The target is the bacterial ribosomal silencing factor RsfS.

Target sequence: MKSQDLVKVIAEVAADKKATRIIAQNLEGKSGLCDYQIVVSGSNERQTQAIATHIEDTLRERKIGRPFAVEGKQTGHWILMDYDGVLVHIFLDSIRDYYAMERLWPDAATQIFADTGLSV

Starting antibody Fv, with heavy (H:) and light (L:) chains each numbered sequentially: VH: QVQLVQSGAEVKKPGASVKVSCKASGYSFRFYRINWMRQAPGQGLEWMGWIQDYDGATTYADKFQGRVTFTLDTSISTAYMELSRLRSDDTAVYYCARSHFFSSIFQYWGQGTLVTVSS VL: DVVMTQSPLSLPVTLGQPASISCRSSQSLVGGGGVSALHWYLQKPGQSPQLLIYLVSYRDSGVPDRFSGSGSGTDFTLKISRVEAEDVGVYYCMQSLQSPPTFGQGTKLEIK

Predicted complex (target, then binder):
């Protein structure tokens, strides 16, 4: 599956668990870390953990893939999921603006997703 | 499970160099910085700088600029710190610690490497 | 460099009693979102430092809830509600807003 299509699936899956502030950034040719990053918020630690679990389970069930790494799930404050070409950041919303992950590449094309997981 | 395992203790004479290794496992190396700190006997902690994998960028604390070099061997997931022109006041325990490349929060630490500089 | 000043430097405590450690910075540590970049570490005897609390009040995984952090700007406090024998060691605050990151001098907690 192409990274762009994987981002859309992850956005849909995050929205199913009521993630908010769902955005994706095209980092191709900008960072060298990944093709895309997707940043979402949960309102509490249980919700961030549920979002991460739902992403893992859904991508496995659809035979799309497993993450190379998952970090930070135990606390639920900042969960990082490495899907190779796509980096998934699940923040506790109170911490998200401290890191300002989406501002590290200000020229990156940014896609905003509605509460349904569809691009707006 | 994230682990940082450092090389063993070293005894050096003034003017020599020392190279400490830090082998990382249990995570993707490309997303993180390896930071180096030291702790002189009976003293607090002092940050020396970091190296990050994905672009090889380094930052050195001003105090160590020109004497310290950080390198990586990504094939064995190992970071190195080399400190040259050693002095007796370089006697310390040297630590590596992991942070994300967006923050300096040190969640995982190596066990420490004692470097003793004596005549 | 931002100077971090801890008090007290030595803290003898009776088992089961509360403990409180102060940390002050020479500059405001307020970062993005109004969150201060202040962290606490414990170095137990013969061990490397371990992260306790980051961003003032967030406990790291496995840290008991008897540890809590508070404060903002330049003044911060680590509290232990009931000291246990395993809490012995040196406590360090650290700021990460300005490069270089800097540590306080440490507070040695001992059972008296």

All structures and binding effects here are computed predictions, not measurements.

Round 1 changes H:phenylalanine 31 to tryptophan and L:alanine 37 to glycine. The phenylalanine rests against the target's Leu33, Asp82 and Leu87, and the alanine against its Tyr98. Under these substitutions, predicted binding is better, and the variant becomes the working design. H:Trp31 trades Asp82 for Cys34 and Trp105. L:Gly37 only grazes Tyr98, but H:Ser103 and H:Ile105 now reach target Tyr99, and L:Leu55 reaches Ile95. Removing a methyl group may let neighbouring loops settle closer, though this round cannot credit either substitution alone.

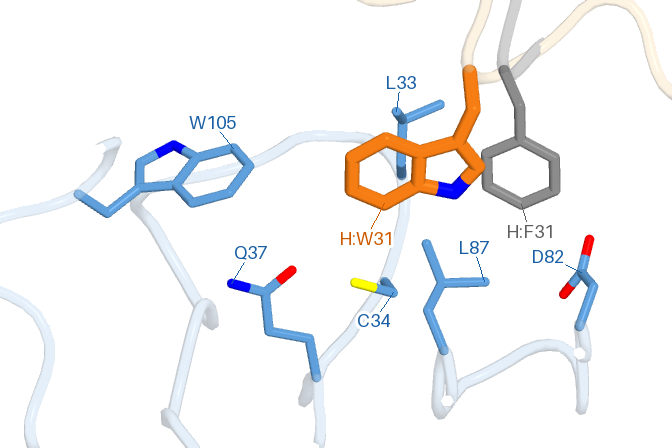
H:phenylalanine 31 (gray) to tryptophan (orange), with target residues including Leu33, Asp82 and Trp105 in blue. Dashes in these pictures mark polar contacts in a single prediction; the description keeps to bonds found in a majority of the models.

Round 2 changes L:valine 35 to isoleucine and L:glycine 37 back to alanine. The valine leans on target Tyr98, which the glycine scarcely reaches. With this pair, the modelled binder appears to bind about as tightly, so the working design stays. L:Ile35 adds Ile95 and L:Ala37 regains Tyr98, while H:Ser103 loses Tyr99. The gains and losses may cancel.

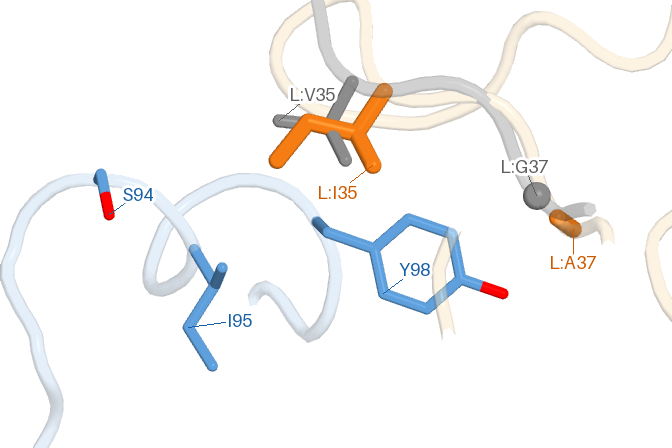
L:valine 35 to isoleucine and L:glycine 37 to alanine, beside target Ile95 and Tyr98.

Round 3 changes H:tyrosine 32 to arginine, replacing a hydrogen-bond partner of target Glu71. For this variant, predicted affinity declines, and it is dropped. The arginine forms a salt bridge with Glu71, while H:Trp31 loses Trp105. Pairing charges means stripping water from both, a cost this bridge may not repay.

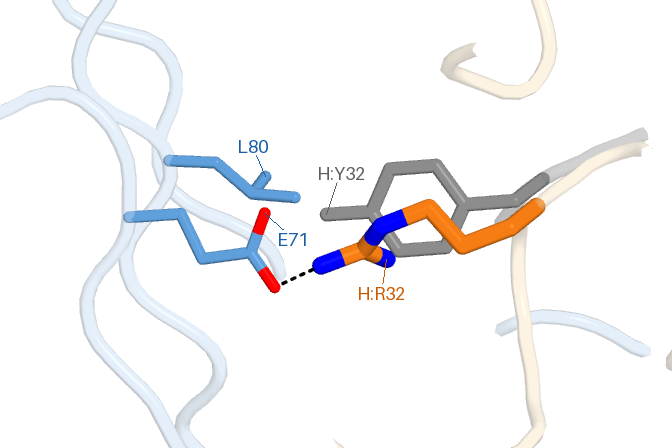
H:tyrosine 32 to arginine, near target Glu71 and Leu80.

Round 4 changes H:arginine 30 to tyrosine and L:tyrosine 58 to alanine. The arginine touches target Leu33, while L:Tyr58 covers His77, Leu92 and Ile95 and hydrogen-bonds to Ser94. This pair, compared with the working design, is predicted to reduce affinity sharply and is discarded. The variant cannot be placed reliably on the target. Losing a well-connected ring is a plausible cause, but either substitution could contribute.

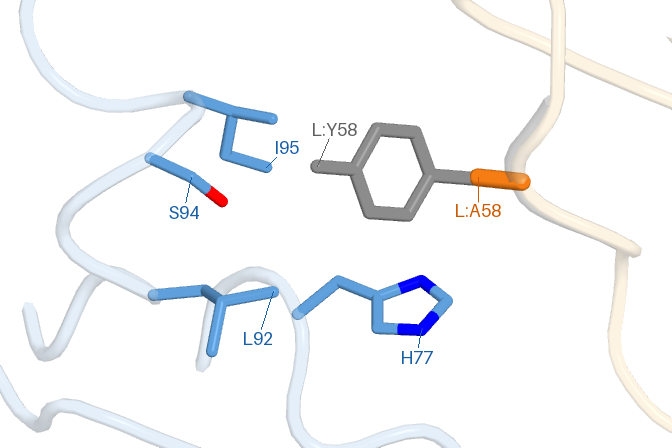
L:tyrosine 58 to alanine, overlaid on the earlier design's pose near target His77, Leu92, Ser94 and Ile95.

Round 5 changes H:arginine 30 to lysine and L:leucine 55 to isoleucine. The arginine lies against target Leu33, and the leucine against Ile95, Tyr98 and Tyr99. Under these substitutions, computed binding is essentially unaffected, and neither is kept. Both new residues retain those contacts, and the lysine adds a hydrogen bond to the Leu33 backbone. Conserving charge at one site and hydrophobic bulk at the other probably explains the tolerance.

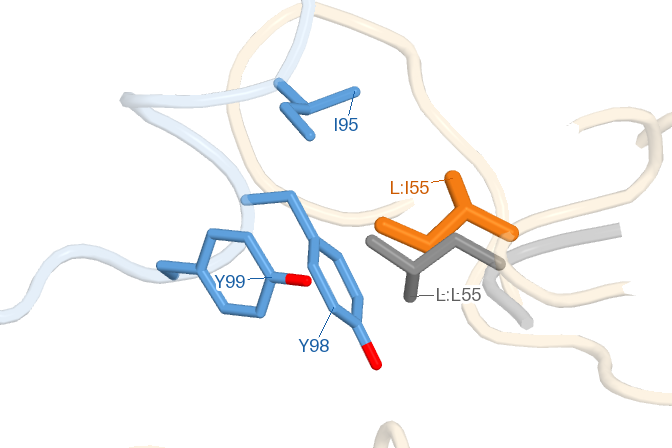
L:leucine 55 to isoleucine, beside target Ile95, Tyr98 and Tyr99.

Round 6 changes H:histidine 100 to proline in CDR-H3, where the histidine sits against target Trp78. With proline, the binder is predicted to bind more tightly, and this becomes the working design. The Trp78 contact persists. H:Ser28 gains hydrogen bonds to Glu71 as H:Arg98 loses its salt bridge there, and H:Trp31 shifts from Cys34 and Trp105 to Asp82. Proline restricts the backbone and may hold the loop in a favorable shape.

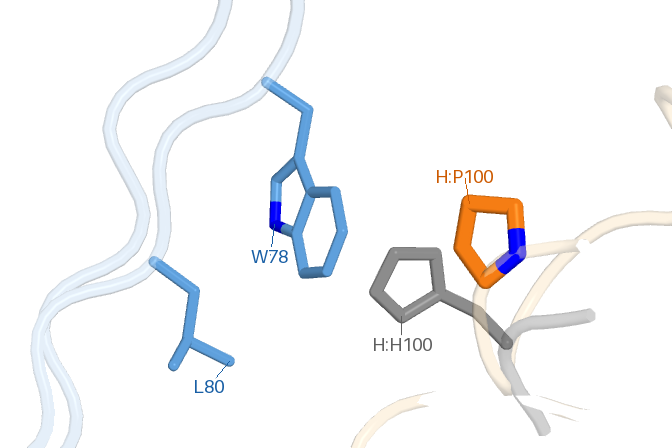
H:histidine 100 to proline, near target Trp78 and Leu80.

Round 7 changes H:tyrosine 54 to phenylalanine in CDR-H2, where the ring covers target Gly32 and Leu33. For this variant, predicted affinity holds steady, and the working design is unchanged. Phenylalanine keeps both contacts, suggesting that the hydroxyl contributes little.

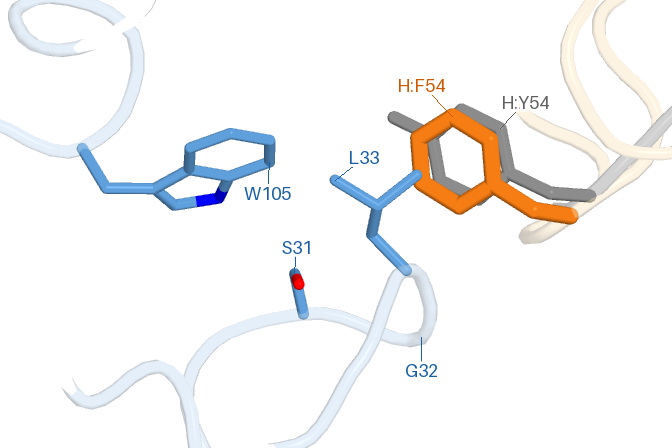
H:tyrosine 54 to phenylalanine, near target Gly32, Leu33 and Trp105.

Round 8 changes L:valine 35 to isoleucine and L:serine 36 to asparagine. The valine contacts target Tyr98, which the serine only brushes. The pair is predicted to preserve the working design's affinity and is not carried forward. Isoleucine again adds Ile95, while asparagine stays marginal. An extra contact here seems to buy little.

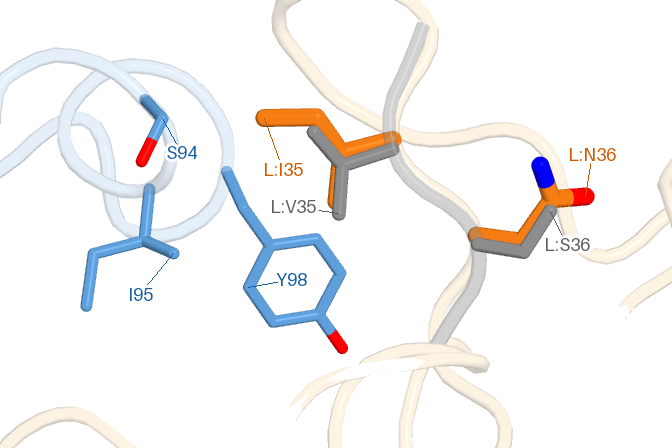
L:valine 35 to isoleucine and L:serine 36 to asparagine, near target Ile95 and Tyr98.

Round 9 changes L:serine 96 to isoleucine in CDR-L3, where the serine hydrogen-bonds to target Tyr98. Under this substitution, predicted binding is worse, so serine stays. Isoleucine presses against Tyr98 without that bond, and H:Ser28 loses a hydrogen bond to Glu71. Nonpolar contact appears to be a poor replacement for a small polar partner.

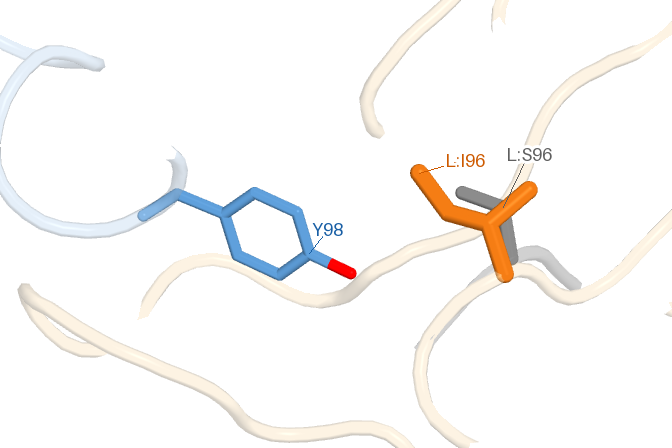
L:serine 96 to isoleucine, beside target Tyr98.

Round 10 changes H:tyrosine 32 to arginine and H:tyrosine 54 to leucine. The former tyrosine hydrogen-bonds to target Glu71 and touches Trp78, and the latter covers Gly32 and Leu33. With both replaced, the binder is expected to bind far less tightly, and the pair is rejected. No dependable pose emerges. The arginine was already unfavorable alone, and removing another aromatic ring may compound the loss.

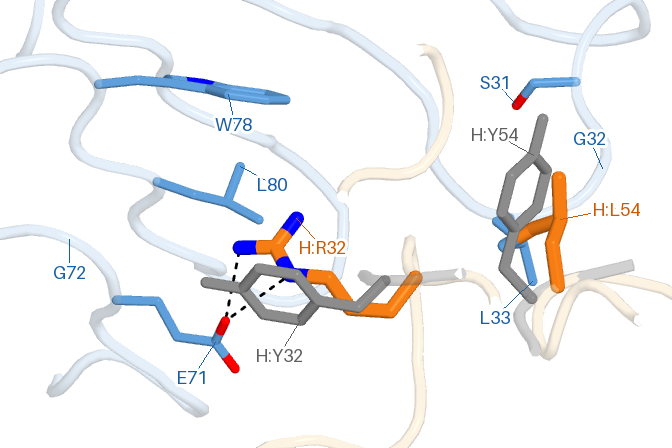
H:tyrosine 32 to arginine and H:tyrosine 54 to leucine, with target Gly32, Leu33, Glu71 and Trp78.

Round 11 changes H:proline 100 to phenylalanine and L:glycine 33 to lysine. The proline meets target Trp78, while the glycine skims Asp97. For this variant, predicted affinity declines steeply, and it is set aside. Its placement is too uncertain for contacts to explain why. Proline and glycine both have unusual backbone preferences, so either replacement could reshape a loop.

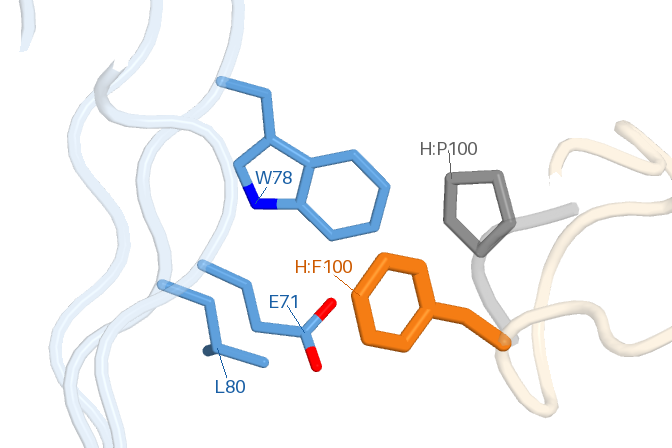
H:proline 100 to phenylalanine, with target Glu71, Trp78 and Leu80.

Round 12 changes H:tyrosine 54 to threonine and L:serine 36 to tyrosine. H:Tyr54 spans target Gly32 and Leu33, and the serine lies at the fringe of Tyr98. Compared with the working design, the pair is predicted to reduce affinity greatly and is dropped. Threonine keeps only Leu33, L:Tyr36 finds no stable contact, and H:Ser28 loses its bonds to Glu71. Threonine may be too small for its site, or tyrosine too large for its own.

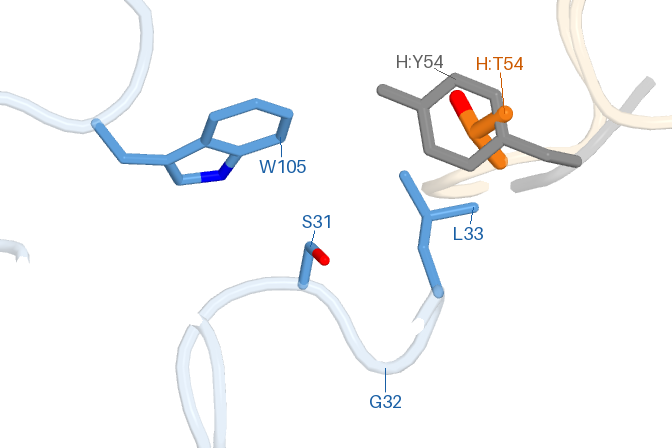
H:tyrosine 54 to threonine, near target Gly32 and Leu33.

Round 13 changes H:phenylalanine 102 to methionine and L:serine 36 to leucine. The phenylalanine nestles among target Trp78, Phe91, Tyr99 and Met101, while the serine grazes Tyr98. Under these substitutions, computed binding is far worse, and neither is kept. Methionine trades Phe91 for Leu104, leucine makes no lasting contact, and L:Gly32 loses its backbone hydrogen bond to Tyr98. The aromatic pocket may prefer a ring, or the leucine may disturb CDR-L1.

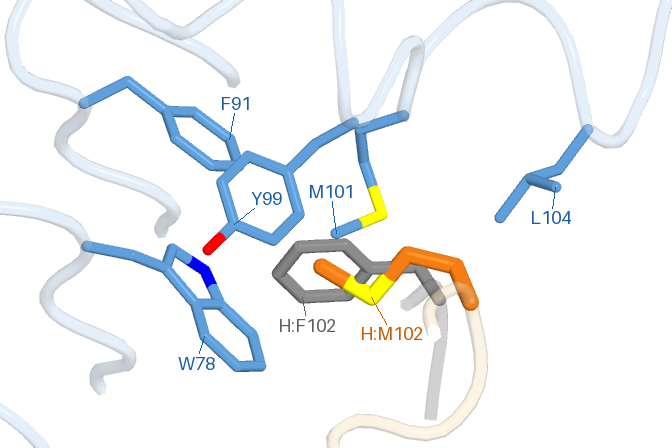
H:phenylalanine 102 to methionine, among target Trp78, Phe91, Tyr99, Met101 and Leu104.

Round 14 changes L:glycine 31 to tyrosine, at a position that hardly meets target Tyr98. With tyrosine, the modelled binder appears to bind much less tightly, so glycine stays. The new side chain hydrogen-bonds to target Arg103, but L:Gly32 and L:Val35 both lose their hold on Tyr98. The glycine probably permits the loop shape that positions those neighbours.

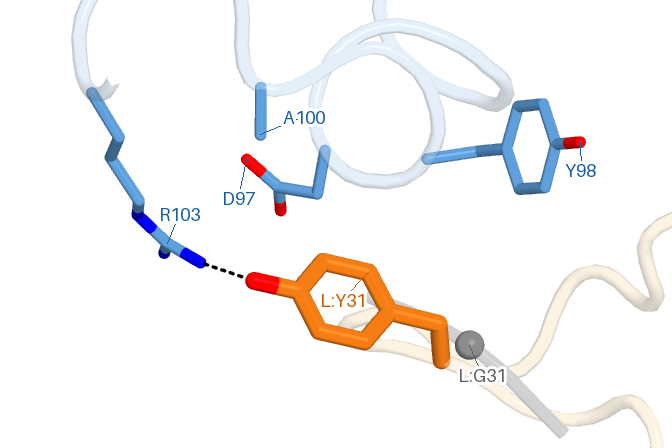
L:glycine 31 to tyrosine, near target Tyr98 and Arg103.

Round 15 changes H:tryptophan 31 back to phenylalanine and H:tyrosine 54 to phenylalanine. The tryptophan contacts target Leu33, Leu80, Asp82 and Leu87, and the tyrosine Gly32 and Leu33. For this variant, predicted affinity improves, and it becomes the working design. Both positions keep their contacts, H:Phe54 adds Trp105, and H:Phe101 gains Leu104 and Trp105. Since H:Phe54 alone was neutral, the smaller ring at H:31 probably helps, alone or in partnership, perhaps by making room for its neighbours.

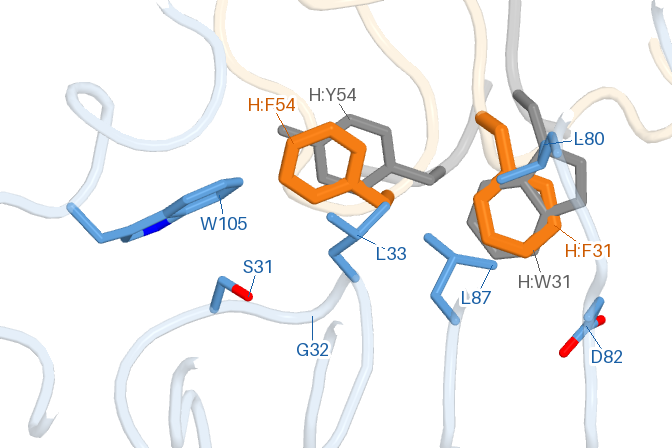
H:tryptophan 31 and H:tyrosine 54, each to phenylalanine, near target Leu33, Leu87 and Trp105.

This last working design is the best overall, with far better predicted binding than the start. It carries H:tyrosine 54 to phenylalanine, H:histidine 100 to proline and L:alanine 37 to glycine.

Final sequence: VH: QVQLVQSGAEVKKPGASVKVSCKASGYSFRFYRINWMRQAPGQGLEWMGWIQDFDGATTYADKFQGRVTFTLDTSISTAYMELSRLRSDDTAVYYCARSPFFSSIFQYWGQGTLVTVSS VL: DVVMTQSPLSLPVTLGQPASISCRSSQSLVGGGGVSGLHWYLQKPGQSPQLLIYLVSYRDSGVPDRFSGSGSGTDFTLKISRVEAEDVGVYYCMQSLQSPPTFGQGTKLEIK

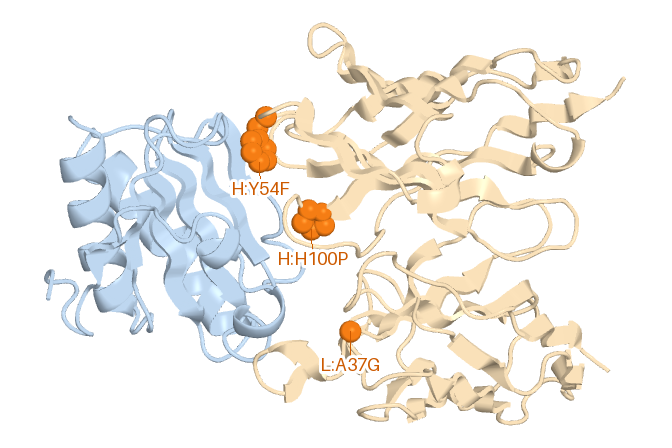
The final complex, with the target pale blue, the binder pale orange and side chains that differ from the start as orange spheres.

Against RsfS, the predictions favor aromatic rings on the hydrophobic surface around target Leu33, Trp78, Phe91 and Trp105, supplied by H:Phe31, H:Phe54, H:Phe101 and H:Phe102, with H:Pro100 alongside. At target Glu71, they favor neutral hydrogen-bond partners, H:Tyr32 and H:Ser28. In the light chain, L:Tyr58 covers the target's His77 and Ile95, branched hydrophobic residues suit L:35 and L:55, and small, polar L:Ser96 suits target Tyr98.

The predictions disfavor arginine at H:32, isoleucine at L:96 and tyrosine in place of L:Gly31. Removing the rings at H:54, H:102 or L:58, or putting a bulky hydrophobic residue at L:36, also looks risky, although those substitutions were tested only in pairs. A new contact is most promising when the surrounding loops can keep the ones they already make.